# Designing a minibinder against an Achromobacter TlpA family protein

The target is a TlpA disulfide reductase family protein from Achromobacter.

Target sequence: MRRLPWTCLALCAATAIASAQPRPVSRPPAGQAWDFSLPALDGGRFVRLASLEGPVLVNFWSRDCPPCVTELPRLQRFADAHPAWTVLLVSTDAPAAATEFARRHDVRLPVLRPGGNVVALMRAAGNRGGALPLTVATR

Starting binder: RETYVLSAEGDEASAELRADPSSSPLITLKARRDPESGRVSFEIVDASGDLSDRERETALSLFDDYVEARFGGDPPSAAFLR

The two are predicted to dock like this:
Amino acid sequence: MRRLPWTCLALCAATAIASAQPRPVSRPPAGQAWDFSLPALDGGRFVRLASLEGPVLVNFWSRDCPPCVTELPRLQRFADAHPAWTVLLVSTDAPAAATEFARRHDVRLPVLRPGGNVVALMRAAGNRGGALPLTVATR
Amino acid sequence: RETYVLSAEGDEASAELRADPSSSPLITLKARRDPESGRVSFEIVDASGDLSDRERETALSLFDDYVEARFGGDPPSAAFLR
């Protein structure tokens, strides 16, 4: 008797046909769409959230936040295991400090600069307490 | 885009979907890992009732991905702190 994985499989074909379903349930009620356009720490390339396809995990961190630092390798493991996800790190440190920390610790995920108002960006995502780490999943 | 705020502490993880940052969550996903067996249990609270079965299935699938990554492996060693 062949073992089946306890995870779902082989049902993917039905999802494409399900696009003809009667009515999609509405998303959460009115609110501002969360978006940003932030430069990469290493080269000035901008990443616009609205331009990314698929699910995105965004983690806000600081080098002076021990739980944030402990989480970074777990986020790398997540990205390695889930290539359909885009995983972005947003440092709240000054750019020079973030660059040195990322280099020293071999951070391989994209690191973005926070722009001029990272607190407002985090609050708009739902960071009610203003604390780090803040991890946001969006799709 | 739907936006979930994720949190994790010890053997617990959660994800909360809100209509806006000041409102109560419409969907809360929770996971707990039994530290002895490693088995994970999941719980969903859907206060809105507006999510379709597919949206709930997608949210659970995405959350399960996060939980698997969060509960697997050990935290990094002092190498990150040197």

All structures and binding effects described here are computed, not measured.

## Round 1: G73Q and L81A

Binder G73 grazes target R77, while L81, also in a loop, makes no lasting contact. What follows from glutamine at 73 and alanine at 81?

Result: Predicted affinity falls steeply, and the binder cannot be placed reliably. The loop may need glycine's flexibility, or L81 may support the fold. The starting design remains the running best.

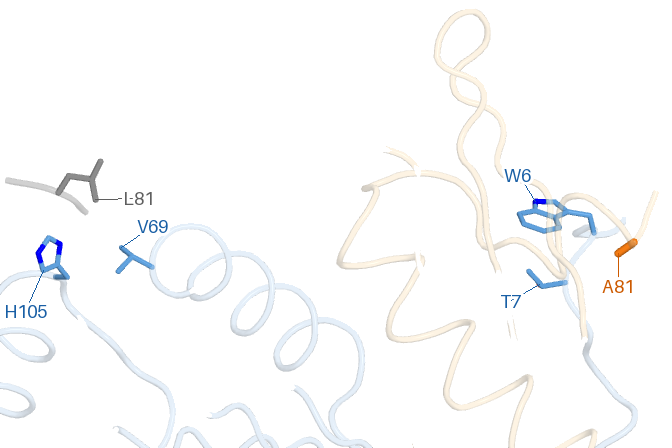
L81A on the earlier pose near target W6, T7, V69 and H105, with the old side chain gray, the new one orange and target residues blue. These views use one predicted model apiece and draw its polar contacts as dashes; the text goes by what most predictions agree on, which may be fewer bonds.

## Round 2: D74A and P75H

Neither of the binder's loop residues D74 and P75 touches the target steadily. How do alanine and histidine fare there?

Result: The pair is predicted to be harmful and is dropped. The pose shifts, but neither new residue finds a steady partner. Contacts do not explain this, though losing a rigid proline could change the loop's shape.

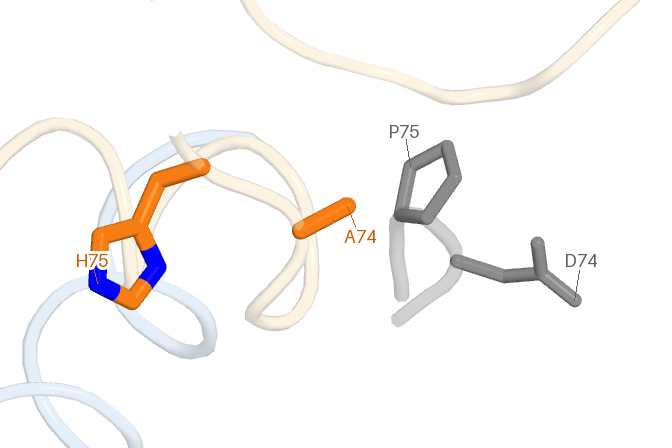
D74A and P75H, with the old binder laid onto the new pose and no target residue close enough to draw.

## Round 3: A69I and R82Q

A69, in the binder's first helix, rests against target F78. The terminal R82 has no stable partner. What do isoleucine and glutamine do in their places?

Result: Predicted affinity rises sharply, making this the running best. In a shifted pose, I69 packs against target E71, R74, L75 and F78 and makes a backbone hydrogen bond to R74. Q82 only brushes target R104 and H105. Binder Y4 gains packing on target A137 and R139, while V5 and L6 lose some of theirs. The larger nonpolar side chain at 69 probably fits the target helix better, although neither mutation is tested alone.

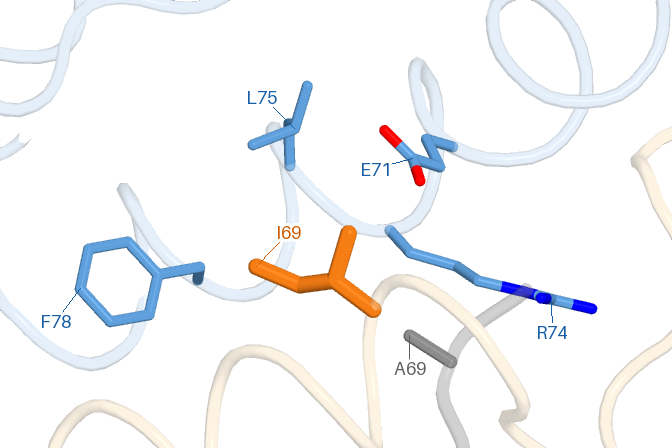
A69I beside target E71, R74, L75 and F78.

## Round 4: D65N and D74E

In the running best, binder D65 lies against target F78, and D74 has a backbone hydrogen bond to target R74. What happens when one loses its charge and the other grows longer?

Result: Predicted affinity decreases greatly, so neither mutation is kept. N65 still meets F78, but E74 has no steady contact, and binder G72 also loses its backbone hydrogen bond to R74. A disturbed loop is a plausible cause, though the lost charge may contribute.

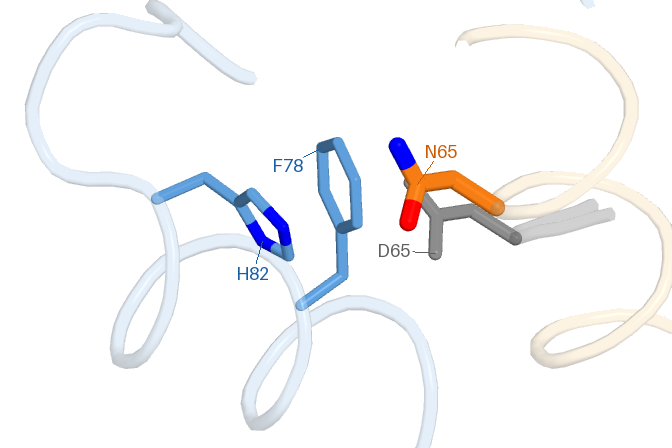
D65N near target F78 and H82.

## Round 5: E2N and Y66R

Binder E2 pairs backbone to backbone with target R139, and the ring of Y66 packs against T135 on the same target strand. What is the effect of asparagine at 2 and arginine at 66?

Result: The mutations are predicted to be very harmful and are discarded. No dependable pose emerges. Both make the binder more positive near an arginine-rich surface, and one removes an aromatic contact; either effect could matter.

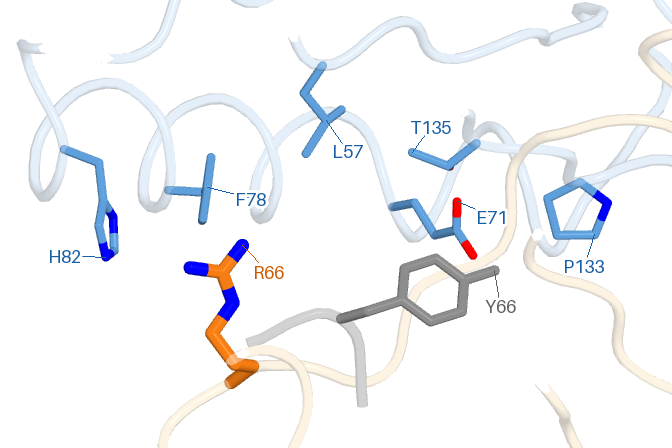
Y66R on the earlier pose, among target L57, E71, F78, H82, P133 and T135.

## Round 6: Y66L and D74A

Binder Y66 leans on target T135, and D74 has its backbone hydrogen bond to target R74. How does the design respond to leucine and alanine?

Result: Predicted affinity falls, and the running best stands. L66 only skims target L57 and T135, and A74 loses its hold. Binder T3 and R70 gain packing, but Y4 and T58 lose theirs on target R139. Tyrosine's broad ring may fit here better than either leucine or arginine, though both come with a second mutation.

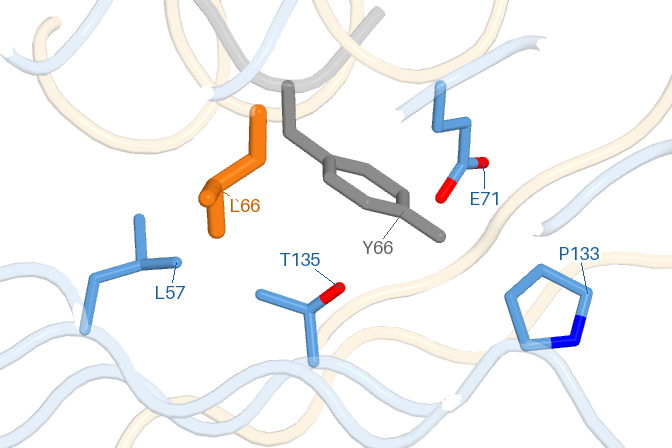
Y66L with target L57, E71, P133 and T135.

## Round 7: A8E and P75M

A8, on the binder's first strand, lightly touches target L132 and P133. Binder P75 grazes target R74. What do glutamate and methionine bring?

Result: A large decrease in predicted affinity rules the pair out, and the model finds no reliable pose. Position 8 may have little room, or the loop may depend on its proline.

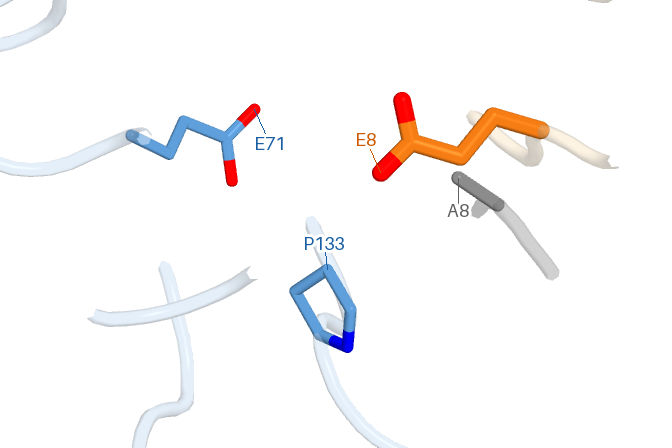
A8E near target E71 and P133.

## Round 8: D20E and E43K

Binder D20 sits in a loop, just touching target Q32. E43, on the binder's fourth strand, has no regular contact. What comes of lengthening the first and reversing the charge of the second?

Result: The pair is predicted to be harmless but offers no clear gain, so it is not carried forward. E20 packs against target A30 and G31 and hydrogen-bonds to the G31 backbone, while K43 makes no steady contact. Binder F80 loses its packing on target L72 and P73, which may offset the new contacts.

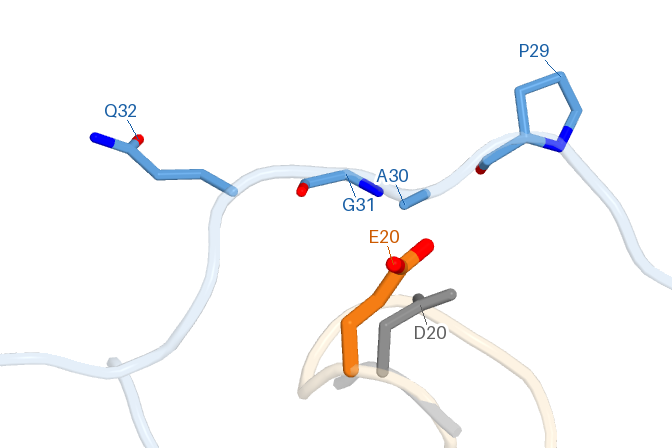
D20E beside target P29, A30, G31 and Q32.

## Round 9: L6E and S22N

Binder L6 pairs its backbone with target T135 and packs against it. S22 is a loop residue without a steady partner. How do glutamate and asparagine compare?

Result: Predicted affinity drops a long way, with no trustworthy pose, and both mutations are dropped. Partly burying a charge where leucine sat is probably costly, although S22N cannot be excluded.

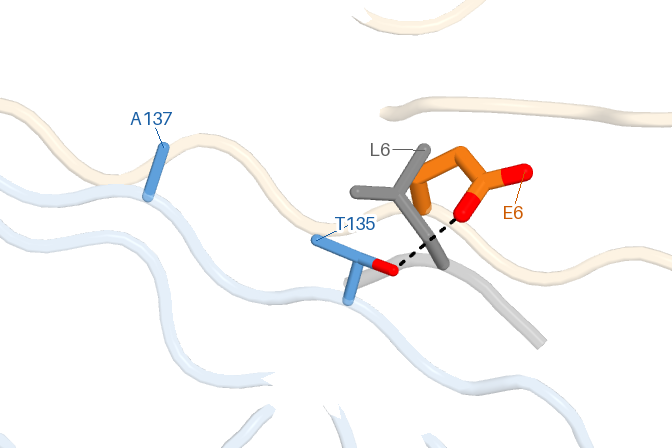
L6E near target T135 and A137.

## Round 10: A8V and F80Y

Binder A8 brushes target L132 and P133. F80 packs against target V69, L72 and P73 and has a backbone hydrogen bond to H105. What happens with valine at 8 and tyrosine at 80?

Result: These mutations are predicted to be strongly harmful and are not kept. V8 only grazes target E71 and P133, and Y80 has no lasting contact. Binder I69 and G72 also lose contacts with target R74. The added hydroxyl may suit the nonpolar patch poorly, or valine may crowd position 8.

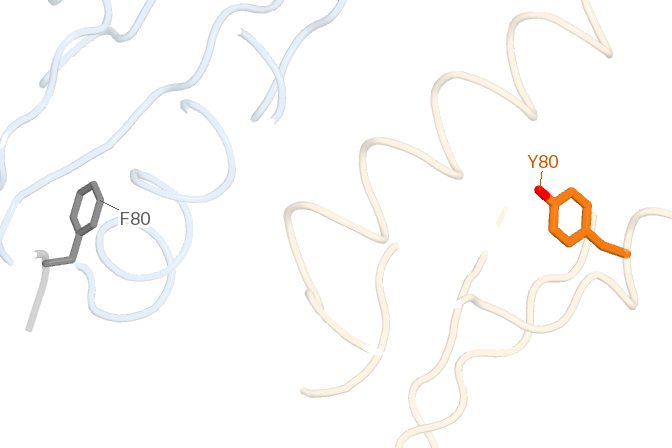
F80Y, with the old binder laid onto the new pose and no target residue near enough to show.

## Round 11: G72Q and D74E

Binder G72 and D74 each have a backbone hydrogen bond to target R74. How does this loop take glutamine and glutamate?

Result: Predicted affinity decreases sharply, leaving the running best in place. The pose shifts and both hydrogen bonds give way to glancing contacts. Binder I69 loses target E71, and F80 loses L72 and P73. Glycine allows backbone angles that other residues resist, which may be what presents this loop to R74.

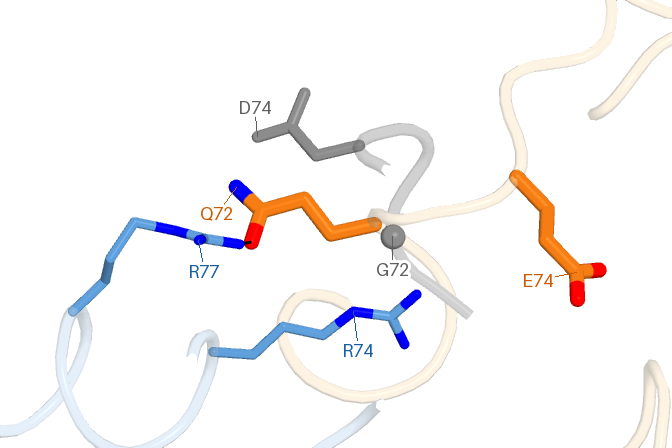
G72Q and D74E near target R74 and R77.

## Round 12: F71L

F71, in the binder's first helix, makes only faint contact with target R74. What does leucine do here?

Result: Predicted affinity falls heavily, and F71 stays. L71 has no steady target contact, binder G72 loses its hydrogen bond to R74, and Y4 comes off target R139. Since F71 contributes so little direct contact, its ring probably helps hold the binder in shape.

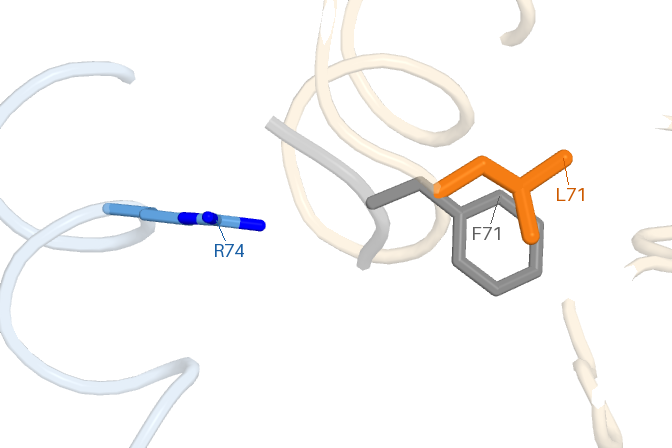
F71L beside target R74.

## Round 13: R70L

Binder R70 packs against target E71, forms a salt bridge with it, and has a backbone hydrogen bond to target R74. What is the effect of an uncharged leucine?

Result: The mutation is predicted to be very harmful and is set aside. L70 keeps the packing and backbone bond but cannot form the salt bridge. The pose shifts, and binder I69 and G72 lose contacts with the target helix. Arginine's polar tip may help position this region.

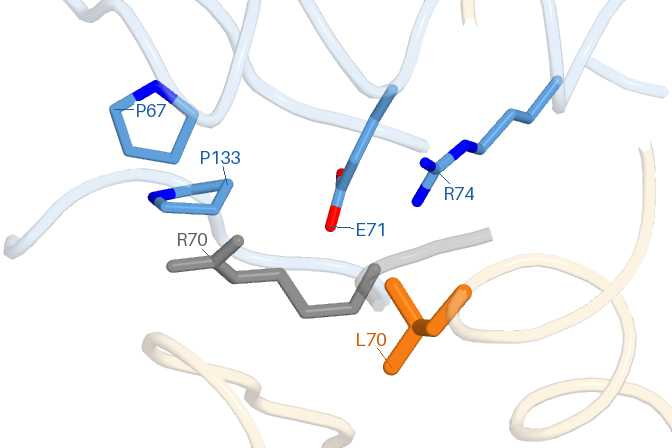
R70L among target P67, E71, R74 and P133.

## Round 14: T58A

T58, in the binder's first helix, packs against target R139. How does the smaller alanine fare?

Result: Predicted affinity increases, and this becomes the running best. A58 makes a backbone hydrogen bond to R139 in place of the packing. The smaller side chain may let the arginine approach the backbone, and alanine also favors a helix more than threonine does.

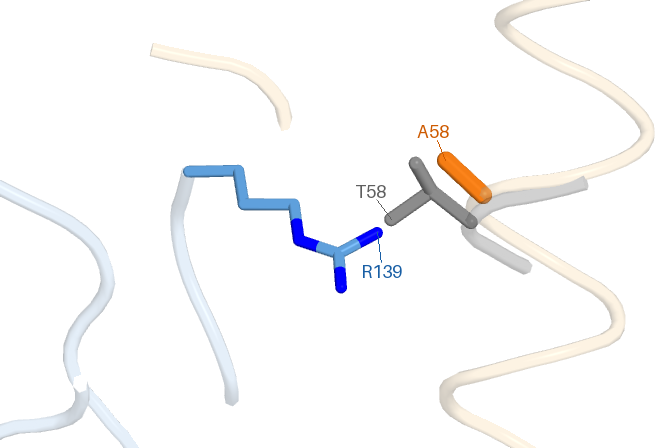
T58A next to target R139.

## Round 15: R70K

Binder R70 still has its packing and salt bridge with target E71 and its backbone bond to R74. What happens with lysine, which carries the same charge?

Result: Predicted affinity falls steeply, so arginine is retained. K70 preserves those interactions, but the pose shifts and binder D50 and E55 lose their bonds to target R27. The local contacts do not explain the loss. Taken with R70L, this suggests that arginine's reach or flat guanidinium group matters beyond its charge.

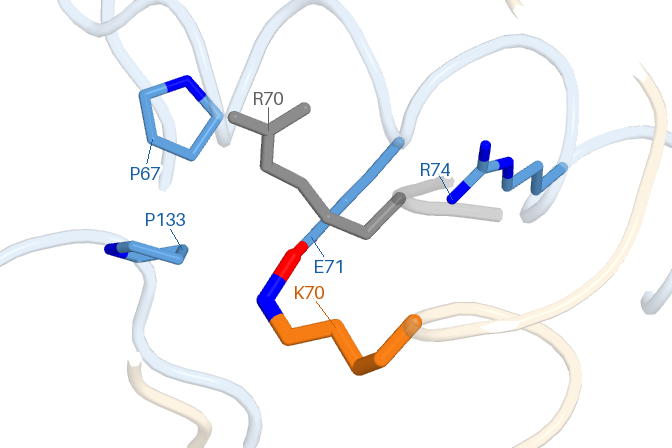
R70K among target P67, E71, R74 and P133.

## Round 16: F71A and G72A

In the running best, binder F71 and G72 both touch target R74 only lightly. What follows from alanine at both positions?

Result: The pair is predicted to be highly harmful and is discarded. No pose can be assigned with confidence. As in rounds 11 and 12, the ring and the glycine may be shaping the junction of helix and loop.

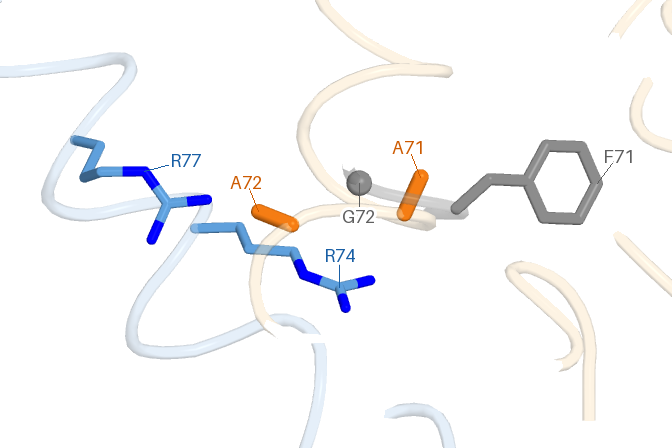
F71A and G72A on the earlier pose, near target R74 and R77.

## Round 17: L6F and S7Q

Binder L6 pairs with and packs against target T135, while S7 grazes target P133. What do the larger phenylalanine and glutamine do?

Result: The mutations are predicted to be helpful, and both join the running best. F6 keeps the backbone pairing and packing at T135, and Q7 lightly touches target N127, R128, P133 and L134. Binder R70 gains packing on target P67, and R18 is no longer close to the like-charged target R128, though the bonds to target R27 are lost. The ring may cover the strand better, but the two mutations cannot be credited separately.

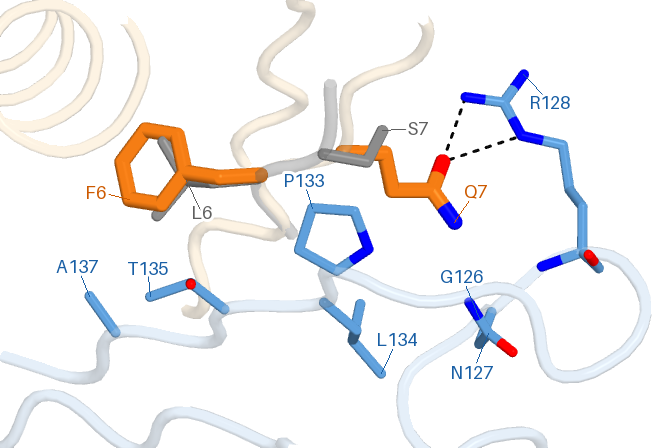
L6F and S7Q with target G126, N127, R128, P133, L134, T135 and A137.

## The final design

The best design overall comes from round 17 and carries L6F, S7Q, T58A, A69I and R82Q. Its predicted affinity is far above that of the starting binder, and its interface is modelled with confidence.

Final binder: RETYVFQAEGDEASAELRADPSSSPLITLKARRDPESGRVSFEIVDASGDLSDREREAALSLFDDYVEIRFGGDPPSAAFLQ

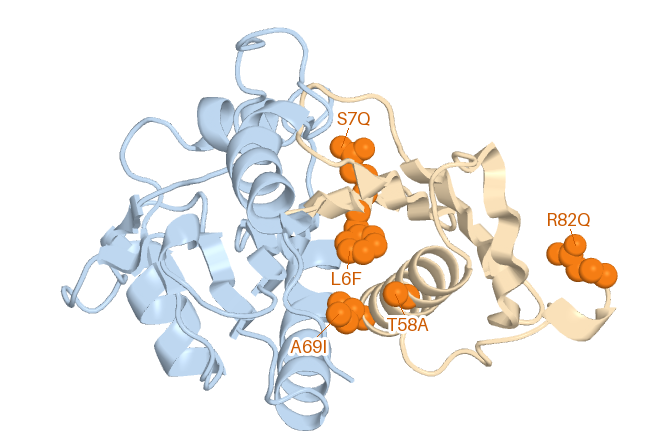
The whole final complex, with the target pale blue, the binder pale orange and side chains that differ from the start as orange spheres.

## What this target wants from a binder

The predictions favor a binder strand that pairs with the target's strand, with the backbones of binder E2, Y4 and F6 bonding to target R139, A137 and T135. Binder R1 anchors the end at target L52, G54 and T138. Position 6 appears to suit a large nonpolar side chain, and alanine is preferred to threonine at 58.

They also favor a binder helix with a bulky hydrophobic residue at 69 against target L75 and F78, and arginine specifically at 70, facing target E71. Alongside these, binder L62 packs on target W85, D65 on F78, and the aromatic Y66 on T135. At the edge, binder D20 and P21 rest on target G31, A33 and W34.

The predictions argue against replacing binder R70 or shrinking F71, both tested with single mutations. Paired mutations give less certain warnings against a charge at 6, larger residues at 8, replacing Y66 or F80, and altering the loop from G72 to P75, even where it hardly meets the target.